# Substitutions in a minibinder against a DUF1735 domain

The starting design is a 64-residue minibinder built from helices and strands, with an acidic beginning and an arginine-rich end. It has no reliably predicted position on its target, a DUF1735 domain-containing protein from a Flavobacteriales bacterium. All the structures and binding outcomes here are computed from models of the two proteins together, and none is measured.

Target sequence: MLKNSFYFLIFILLLGCKKDDENLFSISIESTSPTSLIEFSENIMVRINYEHPDGYVGFYNPDYLSLEVKDSRLENADYYHLIPINPPNQNLSTSGNILIEIDAPFVLGNGLTETLTYSIRIQDREMKWSNAISTPSIVVTKQ

Starting binder: EEEEELDEEERARLAPYPGVRAYKYINPNGRRRLRVEYGAYSFSVLSLRAAFRLLRFLRRRRAQ

Folding the sequences together gives this model.
């Protein structure tokens, strides 16, 4: 009886102490190019807008992989070093743009074409992840 | 563009892929990348790990 009440109390405390992260670090997609390509022919360029309370995104140390890119065809994401961005000194806005270059996709299966999206998150210098965003559909054709 | 050759350990790992060529370079956006040429394929990746995943895949595709 007392043991069950202890579990119930602990469970309530854990739920009560968990709040949604009020991280104002958010990203959105401005453009994705190309959205149709021959495999290997060109990299995918994704321009994103970010908003951050102090504007610092990424790390100077390349061992920290602050860019997450997940191909919709794959089970696992890939992680990359994001070149750090410092906020403008005189700007009241905490937003900016980042150009992300993703390695040219290729057809994974046996068909002539495949359709994919990339899910993207970036990390600030305090190790907090942004929301996830998704590119439009990208059609890749076998070479 | 300034090309940088792979080191000896990296080159040794290419032995299973006869005829492959690879080198490092800095692209026009200032990013270090790896150029890989394997048969009719020529591709650019950010890391050696990505290169080997592609090489294993392309070897399998060629065998089919």
């Amino acid at each position: 009886m007392l043991k069950n009440s202890f579990y119930f109390l602990i469970f309530i405390l854990l739920l009560g102490c968990k709040k949604d992260d009020e991280n104002l670090f958010s990203i959105s997609i401005e453009s994705t190019s190309p959205t149709s390509l021959i495999e290997f022919s060109e990299n995918i360029m994704v321009r994103i807008n970010y908003e951050h309370p102090d504007g610092y995104v990424g790390f100077y140390n390349p061992d920290y992989l602050s860019l997450e890119v997940k191909d919709s065809r794959l089970e696992n994401a890939d992680y990359y070093h994001l070149i750090p961005i410092n906020p403008p000194n005189q700007n009241l806005s905490t937003s900016g743009n980042i150009l992300i270059e993703i390695d040219a996709p290729f057809v994974l299966g046996n068909g002539l074409t495949e359709t994919l999206t990339y899910s993207i998150r970036i990390q600030d210098r305090e190790m907090k992840w942004s929301n996830a965003i998704s590119t439009p559909s990208i059609v890749v054709t076998k070479q | 563009e300034e090309e940088e050759e792979l080191d000896e350990e990296e080159r040794a790992r290419l032995a299973p892929y006869p005829g492959v060529r690879a080198y490092k370079y800095i692209n026009p956006n200032g990013r270090r990348r790896l150029r890989v040429e394997y048969g009719a394929y020529s591709f650019s990746v950010l890391s050696l790990r990505a290169a080997f995943r592609l090489l294993r895949f392309l070897r399998r595709r060629r065998a089919q």

Each variant carries substitutions chosen by a script and is compared with the template, meaning the best design so far. Substitutions always refer to the binder.

Variant 1. The substitutions p.Arg33Asn and p.Tyr41Thr shorten side chains in the binder's third and fourth strands, where neither original residue has a dependable target contact. The pair is predicted to be damaging, and the binder's placement stays uncertain. A positive charge and an aromatic ring disappear together, so the cost cannot be assigned to either. The starting design remains the template.

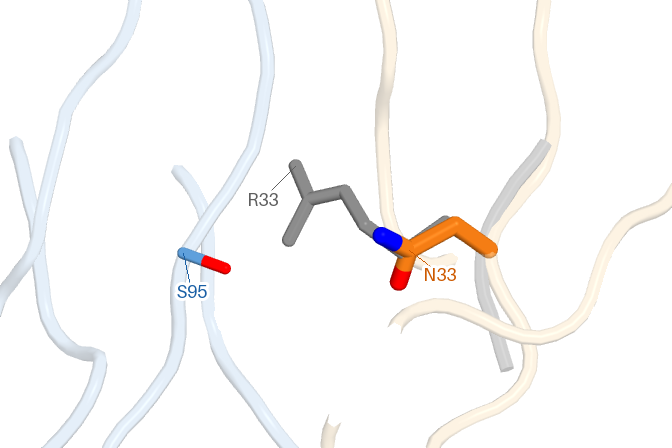
Position 33 in p.Arg33Asn near target Ser95, with the old binder overlaid on the new pose, the old side chain gray, the new one orange and the target blue. Here and below, any dashes link polar atoms that lie close in one sampled model; the text follows the consensus of the predictions, so the two can differ.

Variant 2. In the fourth strand, p.Ser44Lys exchanges a small polar residue with no established partner for a long, positive one. The prediction is that this is damaging. The binder still has no clear docking position, so contacts offer no explanation, and the serine stays.

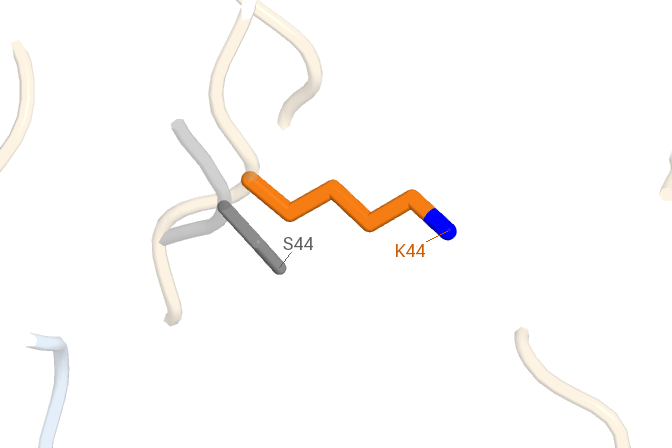
The p.Ser44Lys substitution, with no target residue near enough to be drawn.

Variant 3. Here p.Asn29Val makes a loop residue hydrophobic, while p.Arg33Glu reverses a charge in the third strand. Neither old side chain has a known place on the target. Together they are predicted to be damaging, and no settled complex emerges. Arg33 has now been replaced in two unfavorable variants, though each time alongside another change.

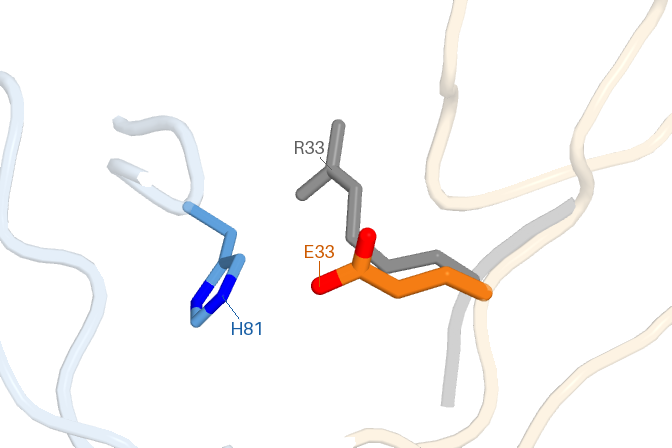
The p.Arg33Glu substitution near target His81, with the old binder overlaid on the new pose.

Variant 4. The substitution p.Leu46Pro falls in the loop between the fourth strand and the second helix, where the leucine has no reliable contact. A damaging effect is predicted, with the pose still unresolved. Proline restricts the backbone and lacks an amide hydrogen to donate, which could matter in this loop, but there is no firm interface against which to test the idea.

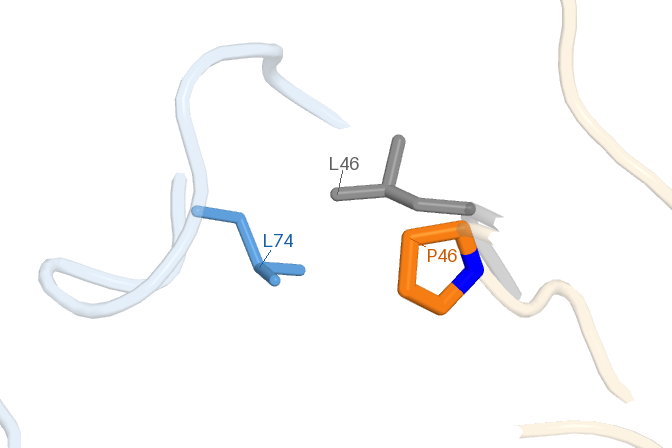
The p.Leu46Pro substitution near target Leu74, with the old binder overlaid on the new pose.

Variant 5. Two conservative changes come together: p.Phe43Tyr adds a hydroxyl in the fourth strand, and p.Leu58Ile moves a side-chain branch closer to the backbone of the second helix. Neither position has a defined target partner. The combination is predicted to be damaging and leaves the docking uncertain. Which change is responsible is unclear, and neither is kept.

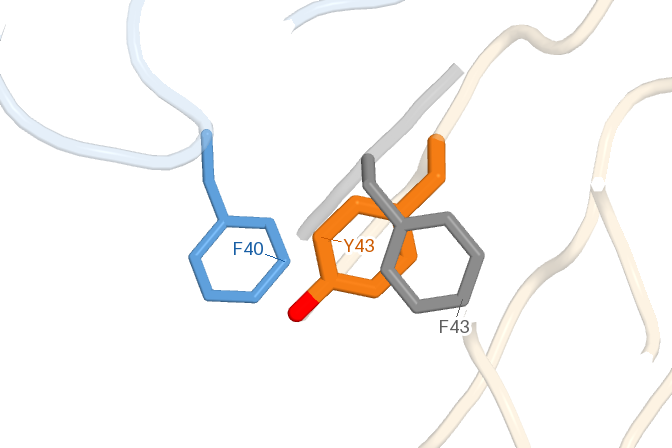
The p.Phe43Tyr substitution beside target Phe40.

Variant 6. With p.Arg33Leu, the third-strand arginine, still without a dependable contact, gives way to a hydrophobic residue. This is predicted to be damaging, and the binder again finds no convincing pose. Because the change stands alone, it shows a preference for arginine over leucine here. All three replacements remove the positive charge, which suggests that the charge is useful.

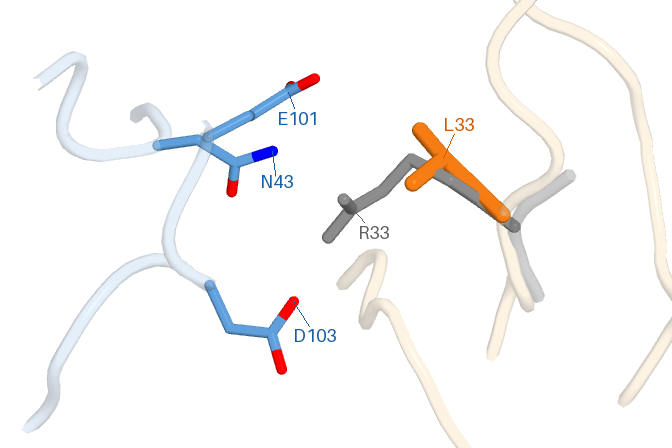
The p.Arg33Leu substitution with target Asn43, Glu101 and Asp103.

Variant 7. In the second helix, p.Arg53Ala trims an arginine with no assigned partner down to a methyl group. The result is predicted to be damaging, and the placement remains in doubt. Alanine generally suits helices, so lost charge or reach seems a likelier cause than a disturbed helix. The starting design is still the template.

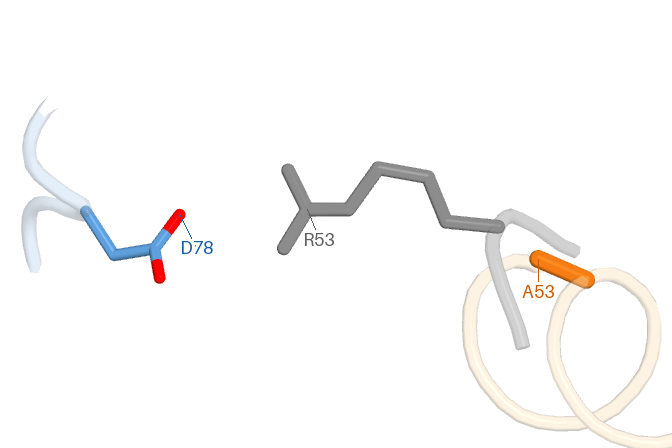
The p.Arg53Ala substitution beside target Asp78.

Variant 8. About one helical turn earlier, p.Ala50Lys replaces a small residue that has no established contact with a long, positive one. This is predicted to be advantageous. The binder now takes up a credible pose, in which Lys50 forms a salt bridge with target Asp103. The lysine probably helps by reaching an acidic partner that alanine cannot engage. This variant becomes the template.

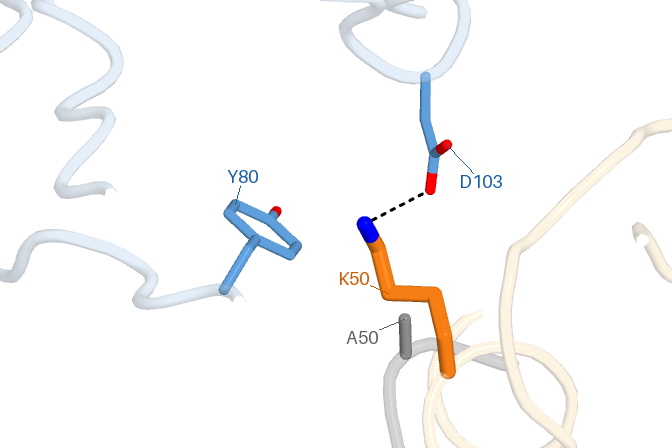
The p.Ala50Lys substitution with target Tyr80 and Asp103.

Variant 9. The substitutions are p.Ala40Arg, in a loop, and p.Phe43Asn, in the fourth strand. In the template, the backbone of binder Ala40 hydrogen-bonds to target Gln143, and binder Phe43 rests against target Phe40. The pair is predicted to be severely damaging, and the defined pose is lost. Asparagine is a poor stand-in for a ring in a hydrophobic contact, although the bulky new arginine may also contribute.

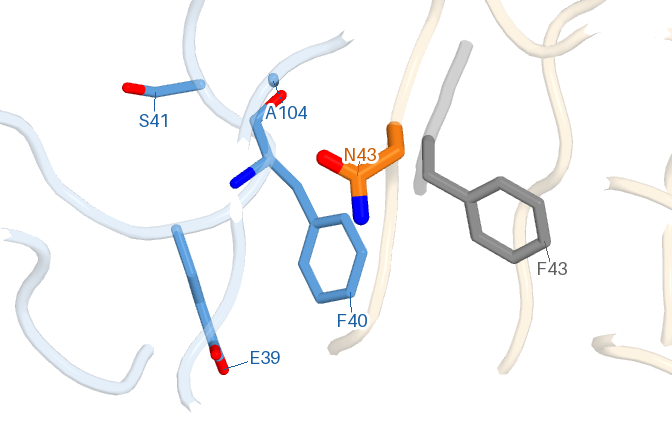
The p.Phe43Asn substitution amid target Glu39, Phe40, Ser41 and Ala104, with the variant overlaid on the template's pose.

Variant 10. This variant combines p.Asn29Asp with p.Phe43Val. The loop residue Asn29 only grazes target Met45 and Glu101, while Phe43 lies against target Phe40. The predicted effect is strongly damaging, with no trustworthy docking left. Valine is hydrophobic but may be too short to replace the ring, and an aspartate near target Glu101 could be repelled. The two effects cannot be separated.

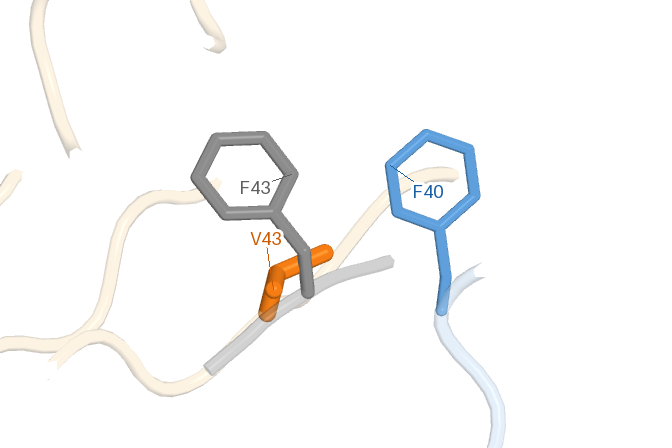
The p.Phe43Val substitution beside target Phe40.

Variant 11. Now p.Phe43Tyr appears alone, adding a hydroxyl to the ring that meets target Phe40. It is predicted to be severely damaging, and the binder no longer docks in a definite way. The hydroxyl may crowd its neighbors or be buried without a partner. Taken with the asparagine and valine variants, this suggests that the site is particular about both shape and polarity. The Lys50 template stands.

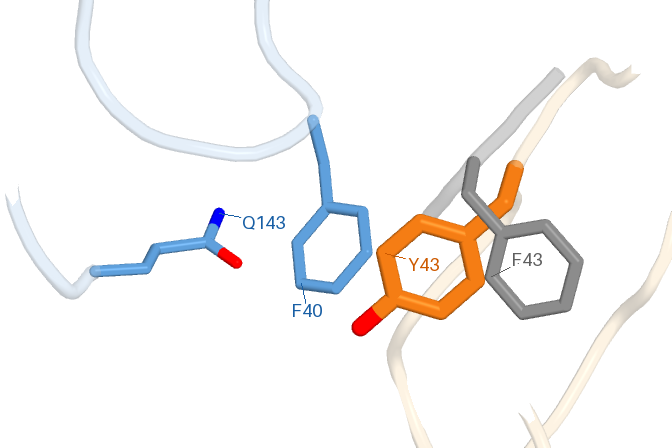
The p.Phe43Tyr substitution with target Phe40 and Gln143.

Variant 12. The substitution p.Lys50Tyr puts an aromatic ring in place of the helix lysine that pairs with target Asp103. The change is predicted to be advantageous. Tyr50 lies against target Asp103, Ala104 and Phe106 and hydrogen-bonds to the Ala104 backbone. The pose also shifts. Binder Arg31 gains a salt bridge with target Glu101 and a hydrogen bond to the backbone of target Leu99, and binder Arg32 settles against target Pro62. Meanwhile, binder Asn27, Arg33 and Ala40 lose their links to target Glu101, Asp103 and Gln143, respectively. Position 50 apparently benefits more from broad packing than from charge, though the rearrangement may share the credit. This is the new template.

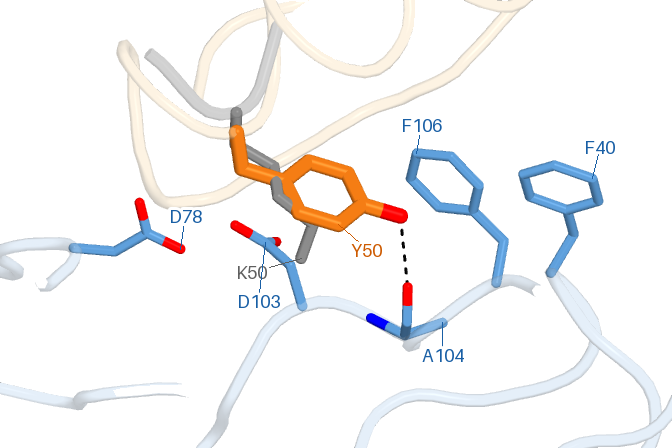
The p.Lys50Tyr substitution with target Phe40, Asp78, Asp103, Ala104 and Phe106, with the old binder overlaid on the new pose.

Variant 13. In the third strand, p.Arg31Tyr places an aromatic ring where the arginine engages target Glu101 and the backbone of target Leu99. This is predicted to be strongly damaging. Tyr31 instead leans on target Leu82 and Ile83, and the binder moves. Its Arg32 loses target Pro62 and Asp63, and its Leu46 comes away from target Glu101. Binder Asn27 and Arg33 pick up Glu101, and Arg33 pairs again with target Asp103, but these gains do not compensate. The likely reason is that Arg31's polar contacts help hold this template in its more favorable orientation.

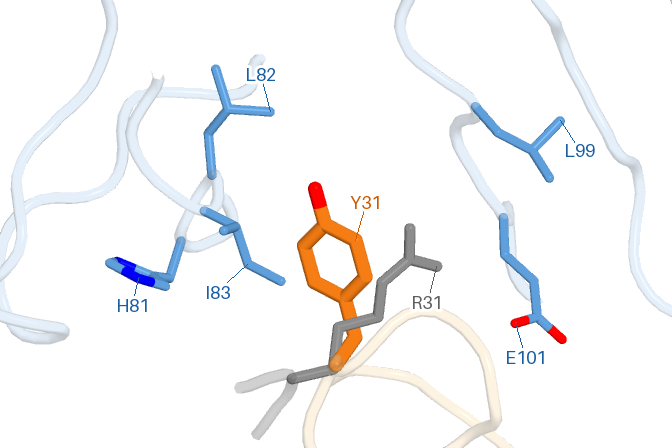
The p.Arg31Tyr substitution with target His81, Leu82, Ile83, Leu99 and Glu101.

Variant 14. The substitutions p.Arg31Asn and p.Leu46Ser introduce short polar side chains. Arg31 reaches target Leu99 and Glu101, while Leu46 sits against target Tyr80 and Glu101 and hydrogen-bonds through its backbone to target Asp103. Severe damage is predicted, and the pose becomes indeterminate. Asparagine cannot form the salt bridge, and serine offers little packing surface, so the variant probably weakens both sets of contacts around Glu101. Their separate costs are unknown.

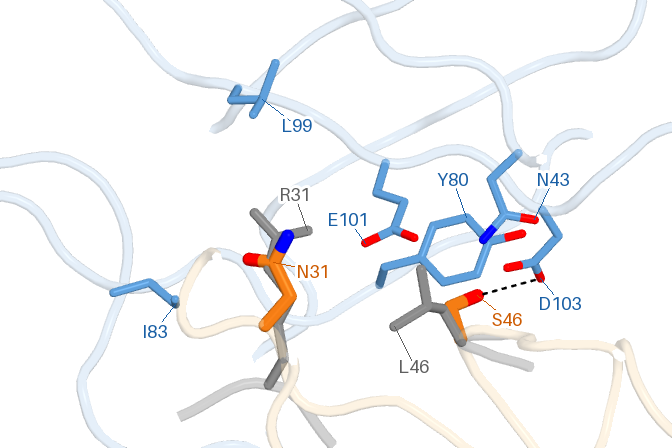
The p.Leu46Ser and p.Arg31Asn substitutions with target Asn43, Tyr80, Ile83, Leu99, Glu101 and Asp103.

Variant 15. Asparagine enters at two positions through p.Leu46Asn and p.Arg53Asn. Leu46 contacts target Tyr80, Glu101 and Asp103, and the helix residue Arg53 runs along target Leu74 and forms a salt bridge with target Asp78. The pair is predicted to be highly damaging, leaving no reliable complex. Losing either the leucine's nonpolar surface or the arginine's reach and charge could explain this, consistent with the earlier proline and alanine variants. The Tyr50 design remains the template.

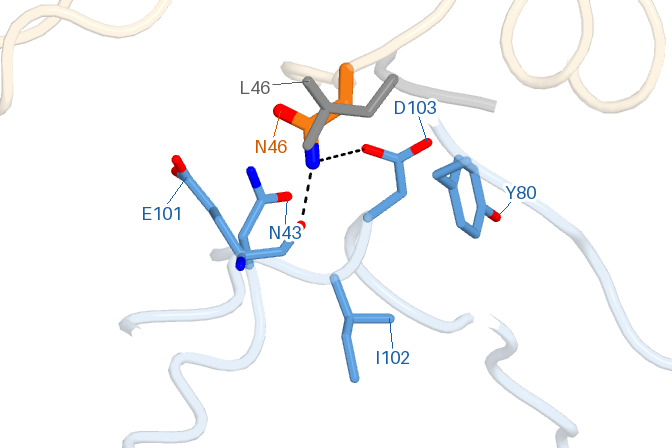
The p.Leu46Asn substitution with target Asn43, Tyr80, Glu101, Ile102 and Asp103.

Variant 16. Here p.Val20Ala shrinks a loop residue with no consistent target contact, and p.Tyr50Phe removes the hydroxyl from the ring that meets target Asp103, Ala104 and Phe106. Together they are predicted to be advantageous. Phe50 keeps that packing without the hydrogen bond to the Ala104 backbone. Binder Phe43 regains contact with target Phe40, while binder Arg31 loses its bond to target Leu99. The ring therefore seems to matter more than its hydroxyl, although an indirect benefit from Ala20 cannot be excluded. Both substitutions pass into the template.

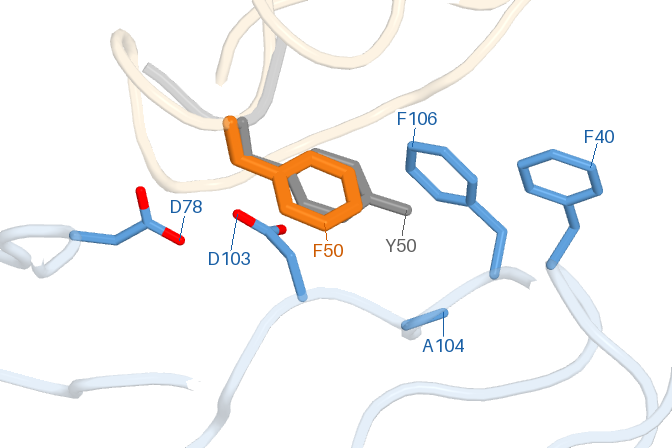
The p.Tyr50Phe substitution with target Phe40, Asp78, Asp103, Ala104 and Phe106.

Variant 17. Both p.Phe57Leu and p.Arg62Ala lie in the second helix. Phe57 presses against target Phe40 and Phe106, whereas Arg62 has no lasting target contact. The prediction for the pair is advantageous. Leu57 keeps both aromatic partners, and Ala62 likewise makes no steady contact. Binder Arg53 now also touches target Phe106, and binder Arg60 hydrogen-bonds to the backbone of target Leu108 and Gly109, while binder Val45 parts from target Asp103. The smaller leucine may let the helix seat better, but neither substitution is tested alone. Both are kept.

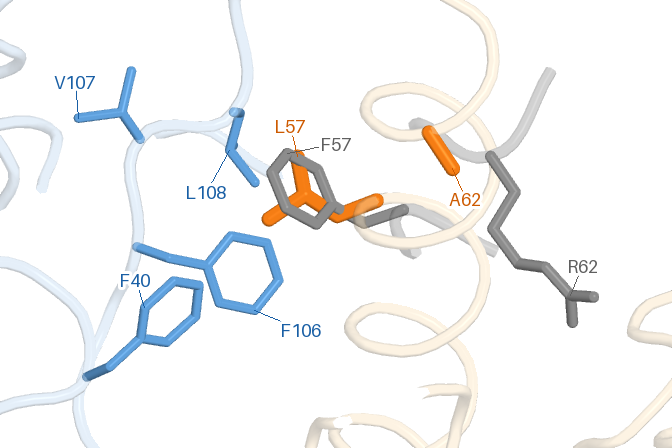
The p.Phe57Leu and p.Arg62Ala substitutions with target Phe40, Phe106, Val107 and Leu108.

Variant 17 is the best design overall. It differs from the start by p.Val20Ala, p.Ala50Phe, p.Phe57Leu and p.Arg62Ala, is predicted to be far more favorable, and has a confidently modeled interface.

Final binder: EEEEELDEEERARLAPYPGARAYKYINPNGRRRLRVEYGAYSFSVLSLRFAFRLLRLLRRRAAQ

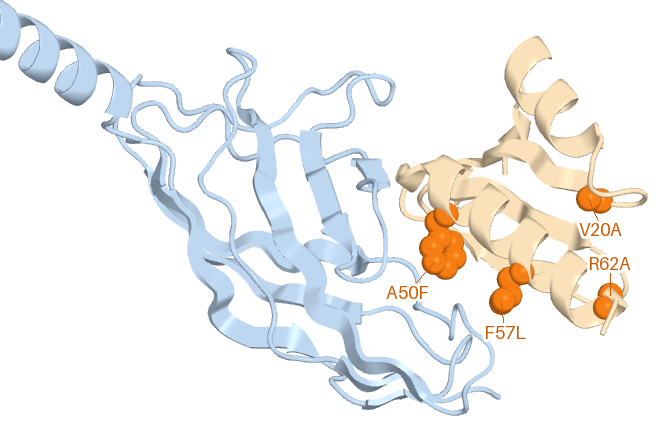
The whole final complex, with the target pale blue, the binder pale orange and the side chains that differ from the start as orange spheres.

The predictions favor a binder that covers target Phe40 and Phe106 with well-fitted hydrophobic side chains. Binder Phe50, Leu54 and Leu57 provide these from one face of the second helix, and Phe43 joins from the neighboring strand. Position 50 does best with an aromatic ring, position 43 with phenylalanine specifically, and position 57 is well served by leucine. In the connecting loop, Leu46 and Ser47 rest on target Tyr80 and hydrogen-bond through their backbones to target Asp103.

Around this center, the models favor long, positive side chains facing the target's acidic residues. Binder Arg32 pairs with target Asp63, Arg33 with Glu101, Arg53 with Asp78, and Arg61 with Glu39, although Arg61 also lies near the like charge of target Lys142. Binder Arg49, Arg60 and Arg61 add hydrogen bonds to the target backbone. Arg31 is worth keeping on the evidence of an earlier template, though it is not among the final design's main contacts. The predictions argue against shrinking Phe43 or adding a hydroxyl to it, putting proline or a short polar residue at position 46, and removing the arginines at positions 31, 33 and 53.